The binder covers a helical surface near the C-terminus of an HTH cro/C1-type domain-containing protein from Mesoterricola silvestris. This surface is a hydrophobic strip bordered by arginines and lysines.

Target sequence: MAVRILGGTPMNDQDAPFFQALGSRIASARKALNRTQQELADQLGVAQQTYAKWEMGRARIQVDMLPRLAQGLQVSMDELVGVKTGPQPKRGPANNFEKRIERMRKLPRTKQQLILDMLDAFLAKASH

Starting binder, a 63-residue minibinder with two helices: SSEELRKEIRELEEELWDKIDQAMDLLEEGADPELVKEVVREFIEVRRRYIEAKKELEEAEAQ

A model of the two together, with the target as the first chain:
């Protein structure tokens, strides 16, 4: 197998799979909201062609933009970036916390309380 | 090392979520309450390890 990056390959080739996957998630989330690229670009204060390149995976997105982008697309940061770092372990669908709350609410009330107690114990680390 | 503690903390966080998911699985299936209690006991043990690892990290980074 020949090395594909030989001969001065641009740095974007090494990052391209990450940004292509990120762009696909951005496009899917925008379409789920029935918003145009222009509308999201205006909300974020960028040119429409800059936003379009993000969705195509052809431009890097500055890290300080990611929280604003997640907010505008109404997705969690985890959902947007495809989990915290590195390989995807056994994570489920995007926004796992909200899906867990939805699962819990379908349980009878007495069973809901058990899950709430476990969540409280986990999430109330220093404060409890 | 601090990096080893941070890795352990992330792994323990994943385990805590896995135990919550296991408890929900059992509750949705109407499983024997003793199985649910077993998962809760495992959750409590993992939580103890999680708290201890965080305490060790704070001590290592404080001094």
């Amino acid at each position: 197998m020949a090395v594909r990056i030989l001969g001065g390959t641009p740095m974007n080739d090494q990052d391209a799979p990450f940004f292509q996957a990120l762009g696909s998630r951005i496009a899917s989330a925008r379409k789920a909201l029935n918003r145009t690229q222009q509308e999201l670009a205006d909300q974020l204060g960028v040119a429409q062609q800059t936003y379009a390149k993000w969705e195509m995976g052809r431009a890097r997105i500055q890290v300080d933009m990611l929280p604003r982008l997640a907010q505008g697309l109404q997705v969690s940061m985890d959902e947007l970036v495809g989990v915290k770092t590195g390989p995807q372990p056994k994570r489920g669908p995007a926004n796992n916390f909200e899906k867990r709350i939805e699962r819990m609410r379908k349980l009878p009330r007495t069973k809901q309380q058990l899950i709430l107690d476990m969540l409280d114990a986990f999430l109330a680390k220093a404060s409890h | 090392s601090s990096e080893e503690l941070r890795k352990e903390i992330r792994e323990l966080e994943e385990e805590l979520w896995d135990k919550i998911d296991q408890a929900m699985d059992l509750l949705e299936e109407g499983a024997d309450p003793e199985l649910v209690k077993e998962v809760v006991r495992e959750f409590i043990e993992v939580r103890r390890r999680y708290i201890e690892a965080k305490k060790e990290l704070e001590e290592a980074e404080a001094q």

All structures are computed, and every effect on binding is a judgment drawn from the predicted interface, with nothing measured. Each step mutates the running best, which at first is the starting binder.

## Step 1: R47L

R47, on the binder's second helix, lies against target A121 and hydrogen-bonds to its backbone. With R47L, predicted affinity is higher, and this becomes the running best. Leucine gives up the hydrogen bond but keeps the contact, and probably suits the small nonpolar alanine better than a charged group does. Elsewhere, binder D25, E28 and E29 gain contacts with target R30, L107 and Q38, respectively, which may also contribute.

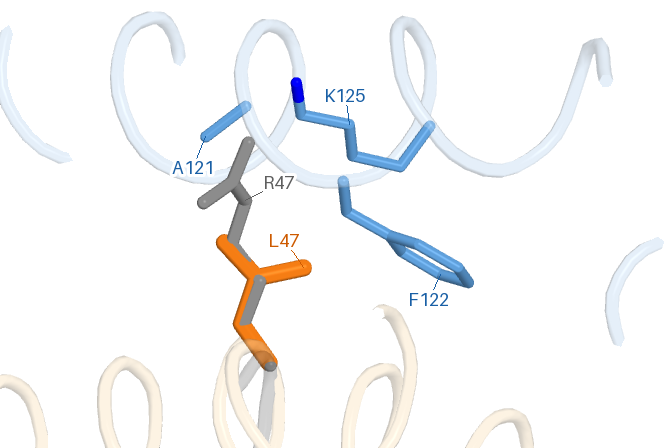
R47L near target A121, F122 and K125, with the old side chain (overlaid on the new pose) gray, the new one orange and target residues blue. Throughout, dashed lines are the polar contacts of just the one model drawn; the description keeps to bonds found in a majority of the models.

## Step 2: I20W/A31H/E42W/I51E

Binder I20 rests on target M118 and L119, loop residue A31 grazes target Q48, E42 pairs with target R58, and I51 touches target K125. The variant is a far poorer predicted binder. The pose shifts, W20 lies against target R100 and M104, and binder E13 and L16 lose target F122. Tryptophan may be too large for the isoleucine's place, though the other mutations could share the blame.

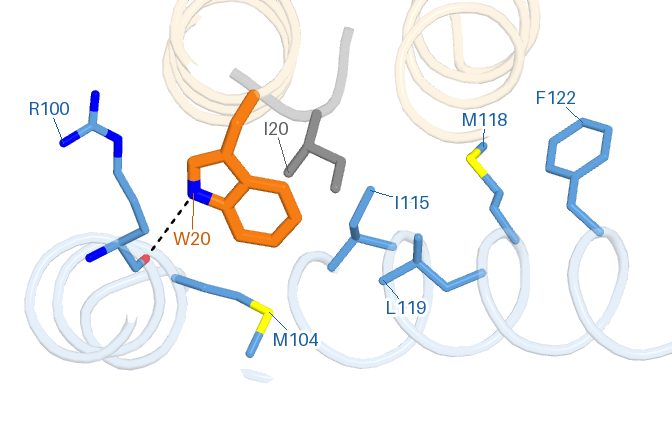
I20W among target R100, M104, M118 and L119.

## Step 3: D21E/A23V/M24I/L26M

On the binder's first helix, D21 forms a salt bridge with target R100, A23 touches target M118, and M24 fits among target R100, R103, M104 and I115. L26 only brushes the target's N-terminal region. The set is strongly disfavored by the calculation. E21 keeps the salt bridge and V23 adds target I115, but I24 loses target R100 and M104. Branching close to the backbone may fit position 24 poorly, although that mutation is not isolated.

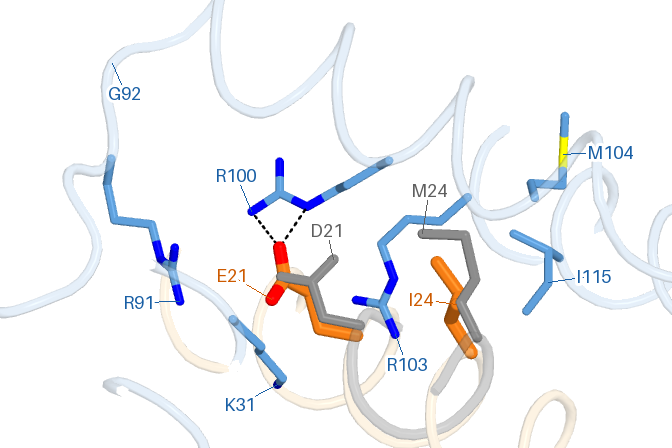
D21E and M24I with target R100, R103, M104 and I115.

## Step 4: L16S/E28R/D32Y/Y50M

Binder L16 and Y50 both contact target F122, with Y50 also reaching K125 and A126. Binder E28 pairs with target R103, and D32 skims target Q49. Predicted affinity is much lower, and the binder cannot be placed reliably. Plausible causes are thinner cover over target F122 and a positive charge facing target R103.

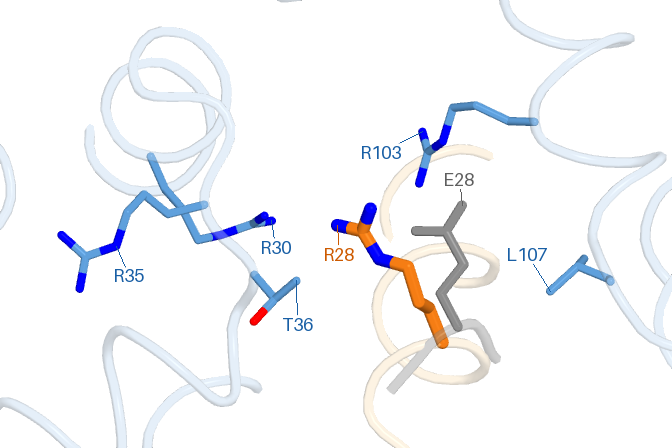
E28R laid onto the earlier pose, near target R103 and L107.

## Step 5: L16M/A23L/E29R/E42R

Binder L16 and A23 sit on target F122 and M118. Binder E29 hydrogen-bonds to the target backbone at Q37 and Q38, and E42 pairs with target R58. These mutations are predicted to destabilize the complex severely. The pose moves, neither arginine finds a steady partner, and binder I20 loses target M118 while L23 touches it. The larger L23 may push the helix aside, or the charge reversals may be responsible.

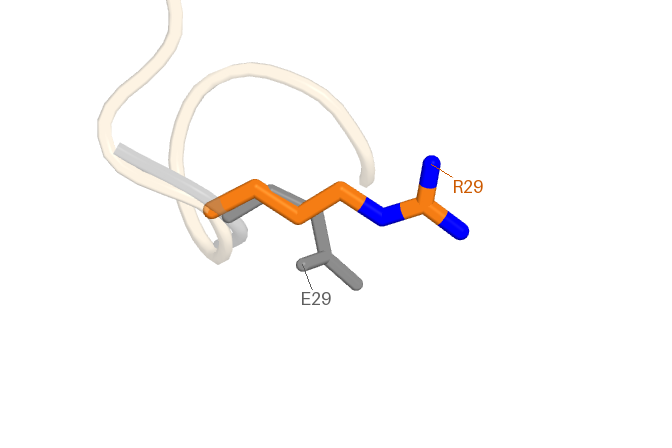
E29R, with the old binder laid onto the new pose and no target residue close enough to draw.

## Step 6: D25P/G30R/L35F/E58Q

Binder D25 forms salt bridges with target R30, K31 and R103, and L35 touches target Q49 and K53. Binder G30 and E58 graze target K111 and H128. The calculation strongly disfavors the variant and finds no dependable placement. A likely factor is P25, which removes a well-paired charge and breaks the helix's backbone hydrogen bonding.

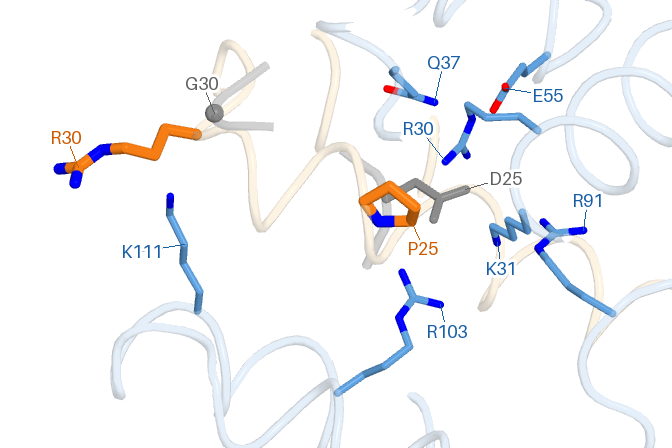
D25P and G30R laid onto the earlier pose, near target R30, K31, R103 and K111.

## Step 7: Q22Y/M24Q/L27I/E42V

Binder Q22 touches target M56, and E42 pairs with target R58. Binder M24 and L27 share target I115, and L27 also meets target L107 and K111. This is a much poorer predicted binder, with an uncertain pose. A polar glutamine and a reshaped neighbor may disrupt the hydrophobic packing around target I115.

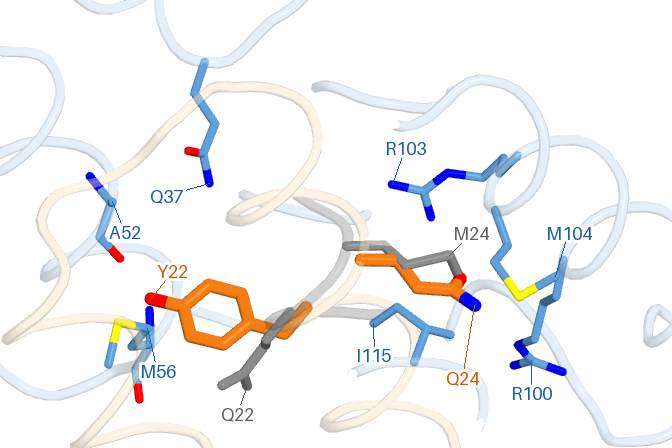
Q22Y and M24Q laid onto the earlier pose, near target M56, M104 and I115.

## Step 8: I20W/D25Q/E28Y/E29F

Binder I20 lies on target M118 and L119, D25 and E28 both pair with target R103, and E29 meets target T36, Q37 and Q38. Predicted affinity falls sharply, and no trustworthy pose emerges. The binder sheds negative charge opposite a basic patch and again carries a bulky W20; either could explain the drop.

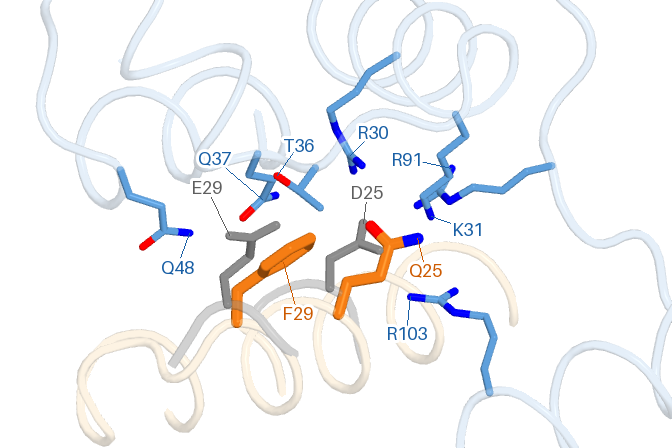
D25Q and E29F laid onto the earlier pose, near target R30, K31, Q37 and R103.

## Step 9: A23V/D25E/V40Y/F43Y

Binder A23 and F43 contact target M118, with F43 also on F122. Binder V40 touches target L114, and D25 pairs with target R30, K31 and R103. Predicted affinity is about the same, so the running best stays. V23 and Y40 widen their contacts along the hydrophobic strip, and Y43 hydrogen-bonds to the backbone of target M118. However, Y43 loses target F122 and E25 loses target R103, so gains and losses may cancel.

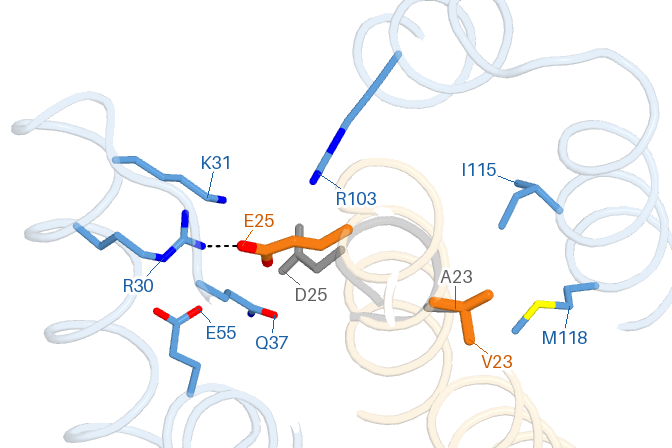
D25E and A23V with target R30, K31, R103, I115 and M118.

## Step 10: I44Q

I44, on the binder's second helix, has no lasting contact with the target. The calculation is essentially indifferent to I44Q, and it is not kept. Glutamine makes no steady contact either, consistent with a position outside the interface.

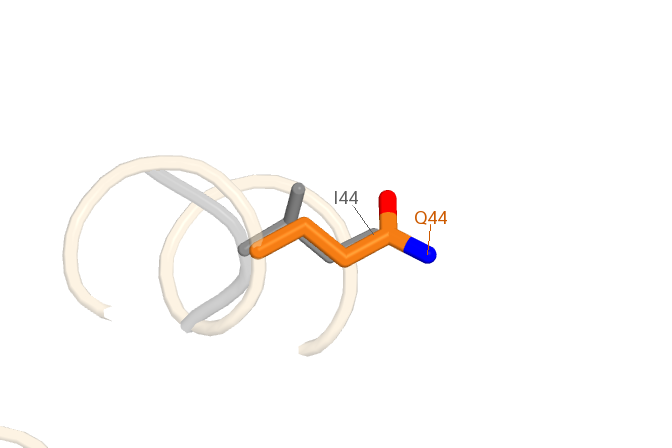
I44Q, with no target residue close enough to draw.

## Step 11: L16K/L27F/E28Q/F43L

Binder L16 and F43 flank target F122, L27 lies against target L107, K111 and I115, and E28 pairs with target R103. The combination is predicted to destabilize the complex greatly, leaving the pose unresolved. Both ends of the strip are altered and an acidic partner is removed, so no single cause stands out.

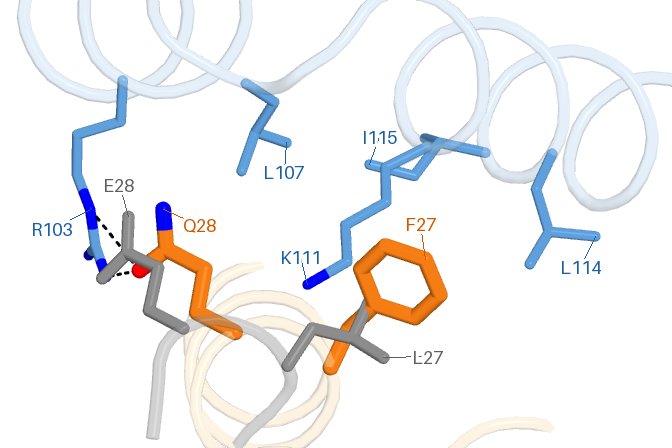
L27F and E28Q with target R103, L107, K111 and I115.

## Step 12: P33E

P33 begins the binder's second helix and makes no steady target contact. P33E is neither a better nor a poorer predicted binder to any clear degree, and is not carried forward. The glutamate finds no partner, which probably explains the indifference.

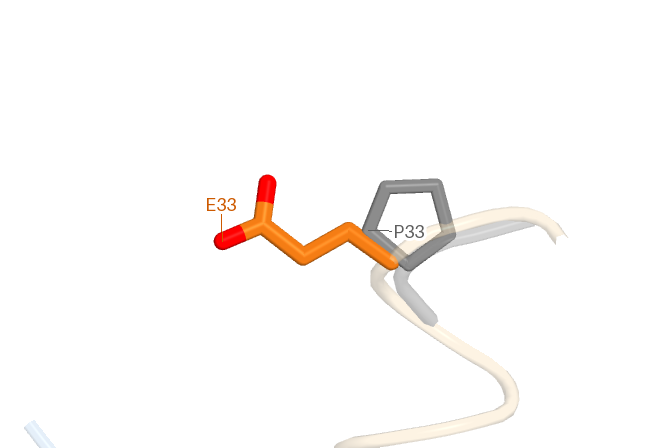
P33E, with the old binder laid onto the new pose and no target residue close enough to draw.

## Step 13: L26Y

Binder L26 makes only glancing contact with target Q37, Q48, A52 and M56. L26Y leaves predicted affinity roughly unchanged and is not adopted. Tyrosine hydrogen-bonds to target Q37 and lies against target M56, while binder E29 and Q22 lose contacts with those same residues. It appears to trade one set of peripheral contacts for another.

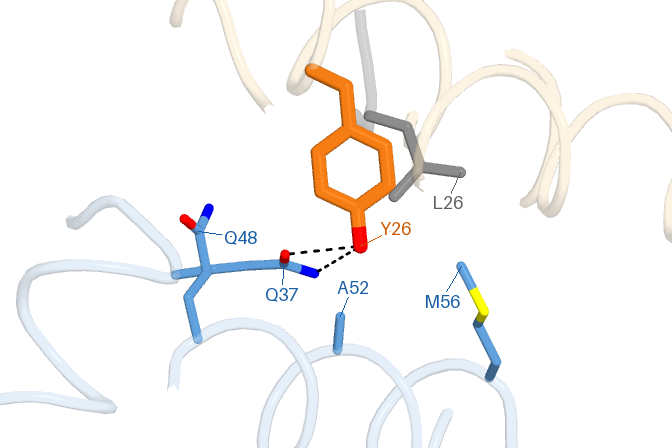
L26Y with target Q37, Q48, A52 and M56.

## Step 14: D18P/D21N/L47W/E58K

Binder D21 pairs with target R100, and L47 rests on target A121. Binder D18 skims target S24, K90 and R91, and E58 skims target H128. The variant is heavily disfavored by the calculation, and its placement is unreliable. A mid-helix proline, the loss of charge opposite target R100 and a large ring at target A121 are all possible causes.

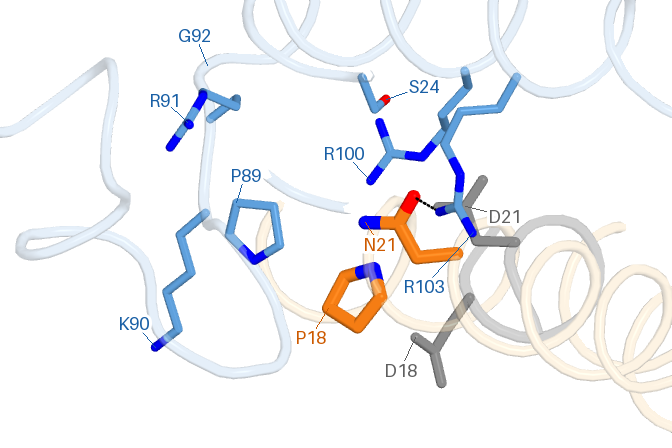
D21N and D18P with target K90, R91, R100 and R103.

## Step 15: E29D

Binder E29 touches target T36 and Q37 and hydrogen-bonds to the backbone of target Q37 and Q38. With E29D, the predicted stability of the complex hardly changes, and the running best stands. The pose shifts, the shorter aspartate has no steady contact, and binder D25 loses target R30 and K31. These contacts with the target's N-terminal region therefore seem dispensable.

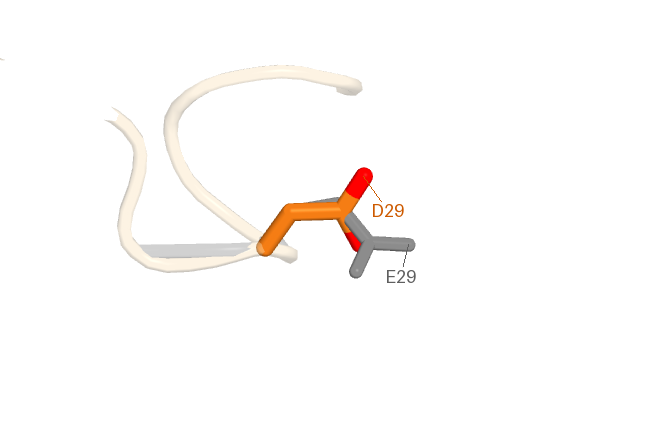
E29D, with the old binder laid onto the new pose and no target residue close enough to draw.

## Step 16: L16Y/D25E/L27I/E58Q

Binder L16 touches target F122, D25 pairs with target R30, K31 and R103, L27 meets target L107, K111 and I115, and E58 grazes target H128. The result is a far poorer predicted binder that cannot be positioned with confidence. D25E is tolerated within step 9, so suspicion falls mainly on replacing the two leucines.

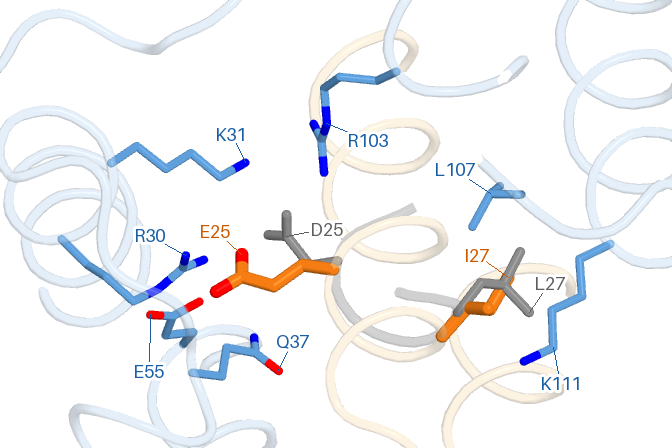
L27I and D25E laid onto the earlier pose, near target R103, L107 and K111.

## Step 17: L26P

Binder L26 sits late in the first helix, lightly touching target Q37, Q48, A52 and M56. Predicted affinity is much lower with L26P. The pose shifts, proline makes no steady contact, and binder D25 loses target R30 and K31. Those salt bridges vanish harmlessly in step 15, and tyrosine is tolerated here, so the likelier cause is distortion of the helix carrying binder M24, L27 and E28.

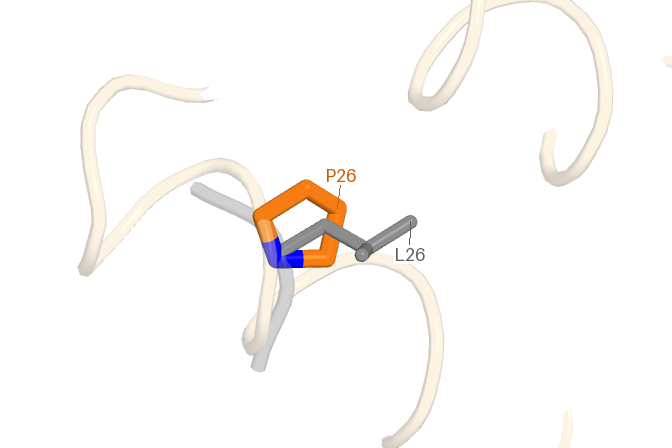
L26P, with the old binder laid onto the new pose and no target residue close enough to draw.

## Step 18: M24L/I44Q/I51G/K54L

Binder M24 fits among target R100, R103, M104 and I115, while I44 has no steady contact. Binder I51 touches target K125, and K54 hydrogen-bonds to the backbone of target K125 and A126. The set is favored by the calculation and becomes the running best. L24 keeps the methionine's partners, Q44 stays clear, and G51 and L54 only brush target K125. The contacts do not explain the gain. Leucine may fill its site with less flexibility, but only I44Q has been tried alone, and it is neutral.

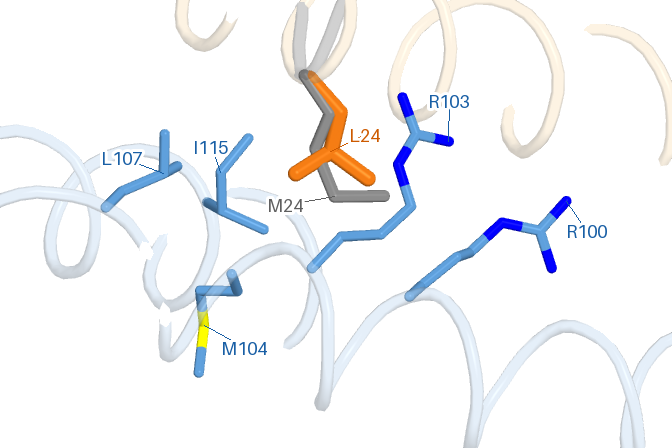
M24L, with the old binder laid onto the new pose, among target R100, R103, M104 and I115.

## The resulting design

The best design overall carries M24L/I44Q/R47L/I51G/K54L. It is a far better predicted binder than the start, and its interface is modelled with confidence.

Final sequence: SSEELRKEIRELEEELWDKIDQALDLLEEGADPELVKEVVREFQEVLRRYGEALKELEEAEAQ

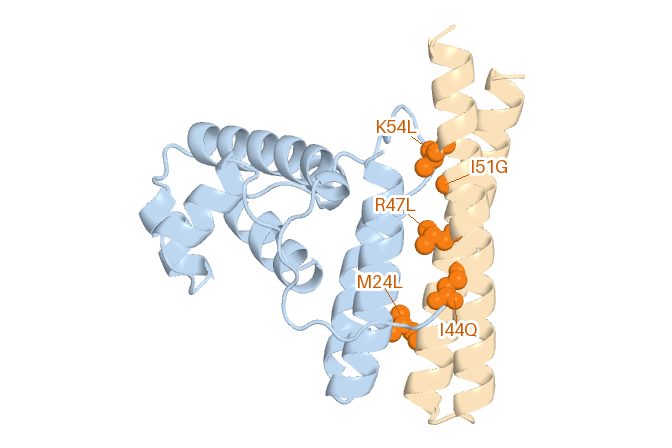
The final complex, with the target pale blue, the binder pale orange and side chains that differ from the start as orange spheres.

## What the target wants

The predictions favor an intact helix laying nonpolar side chains along the target's hydrophobic strip. Binder L16 and W17 cover target F122, with W17 also reaching target P93, F97 and L119. Binder I20 and the small A23 meet target M118, L24 sits by target M104 and I115, and L27 by target L107, L114 and I115. From the second helix, V40, F43, L47 and Y50 cover target L114, M118, A121 and F122, respectively. Leucine over arginine at binder position 47 is the only gain traced to a single mutation.

Along the basic border, the predictions favor acidic side chains: binder D21 opposite target R100, and D25 and E28 opposite target R103. Contacts with the target's N-terminal region seem to matter little, and binder positions 33 and 44 accept polar replacements.

The calculation disfavors proline within the first helix, shown alone at position 26. Every variant that replaces binder L16 or L27, puts tryptophan at 20, or removes the negative charge at 21, 25 or 28 is also a much poorer predicted binder. Those mutations all come in groups, so each is a caution whose individual cost is unknown.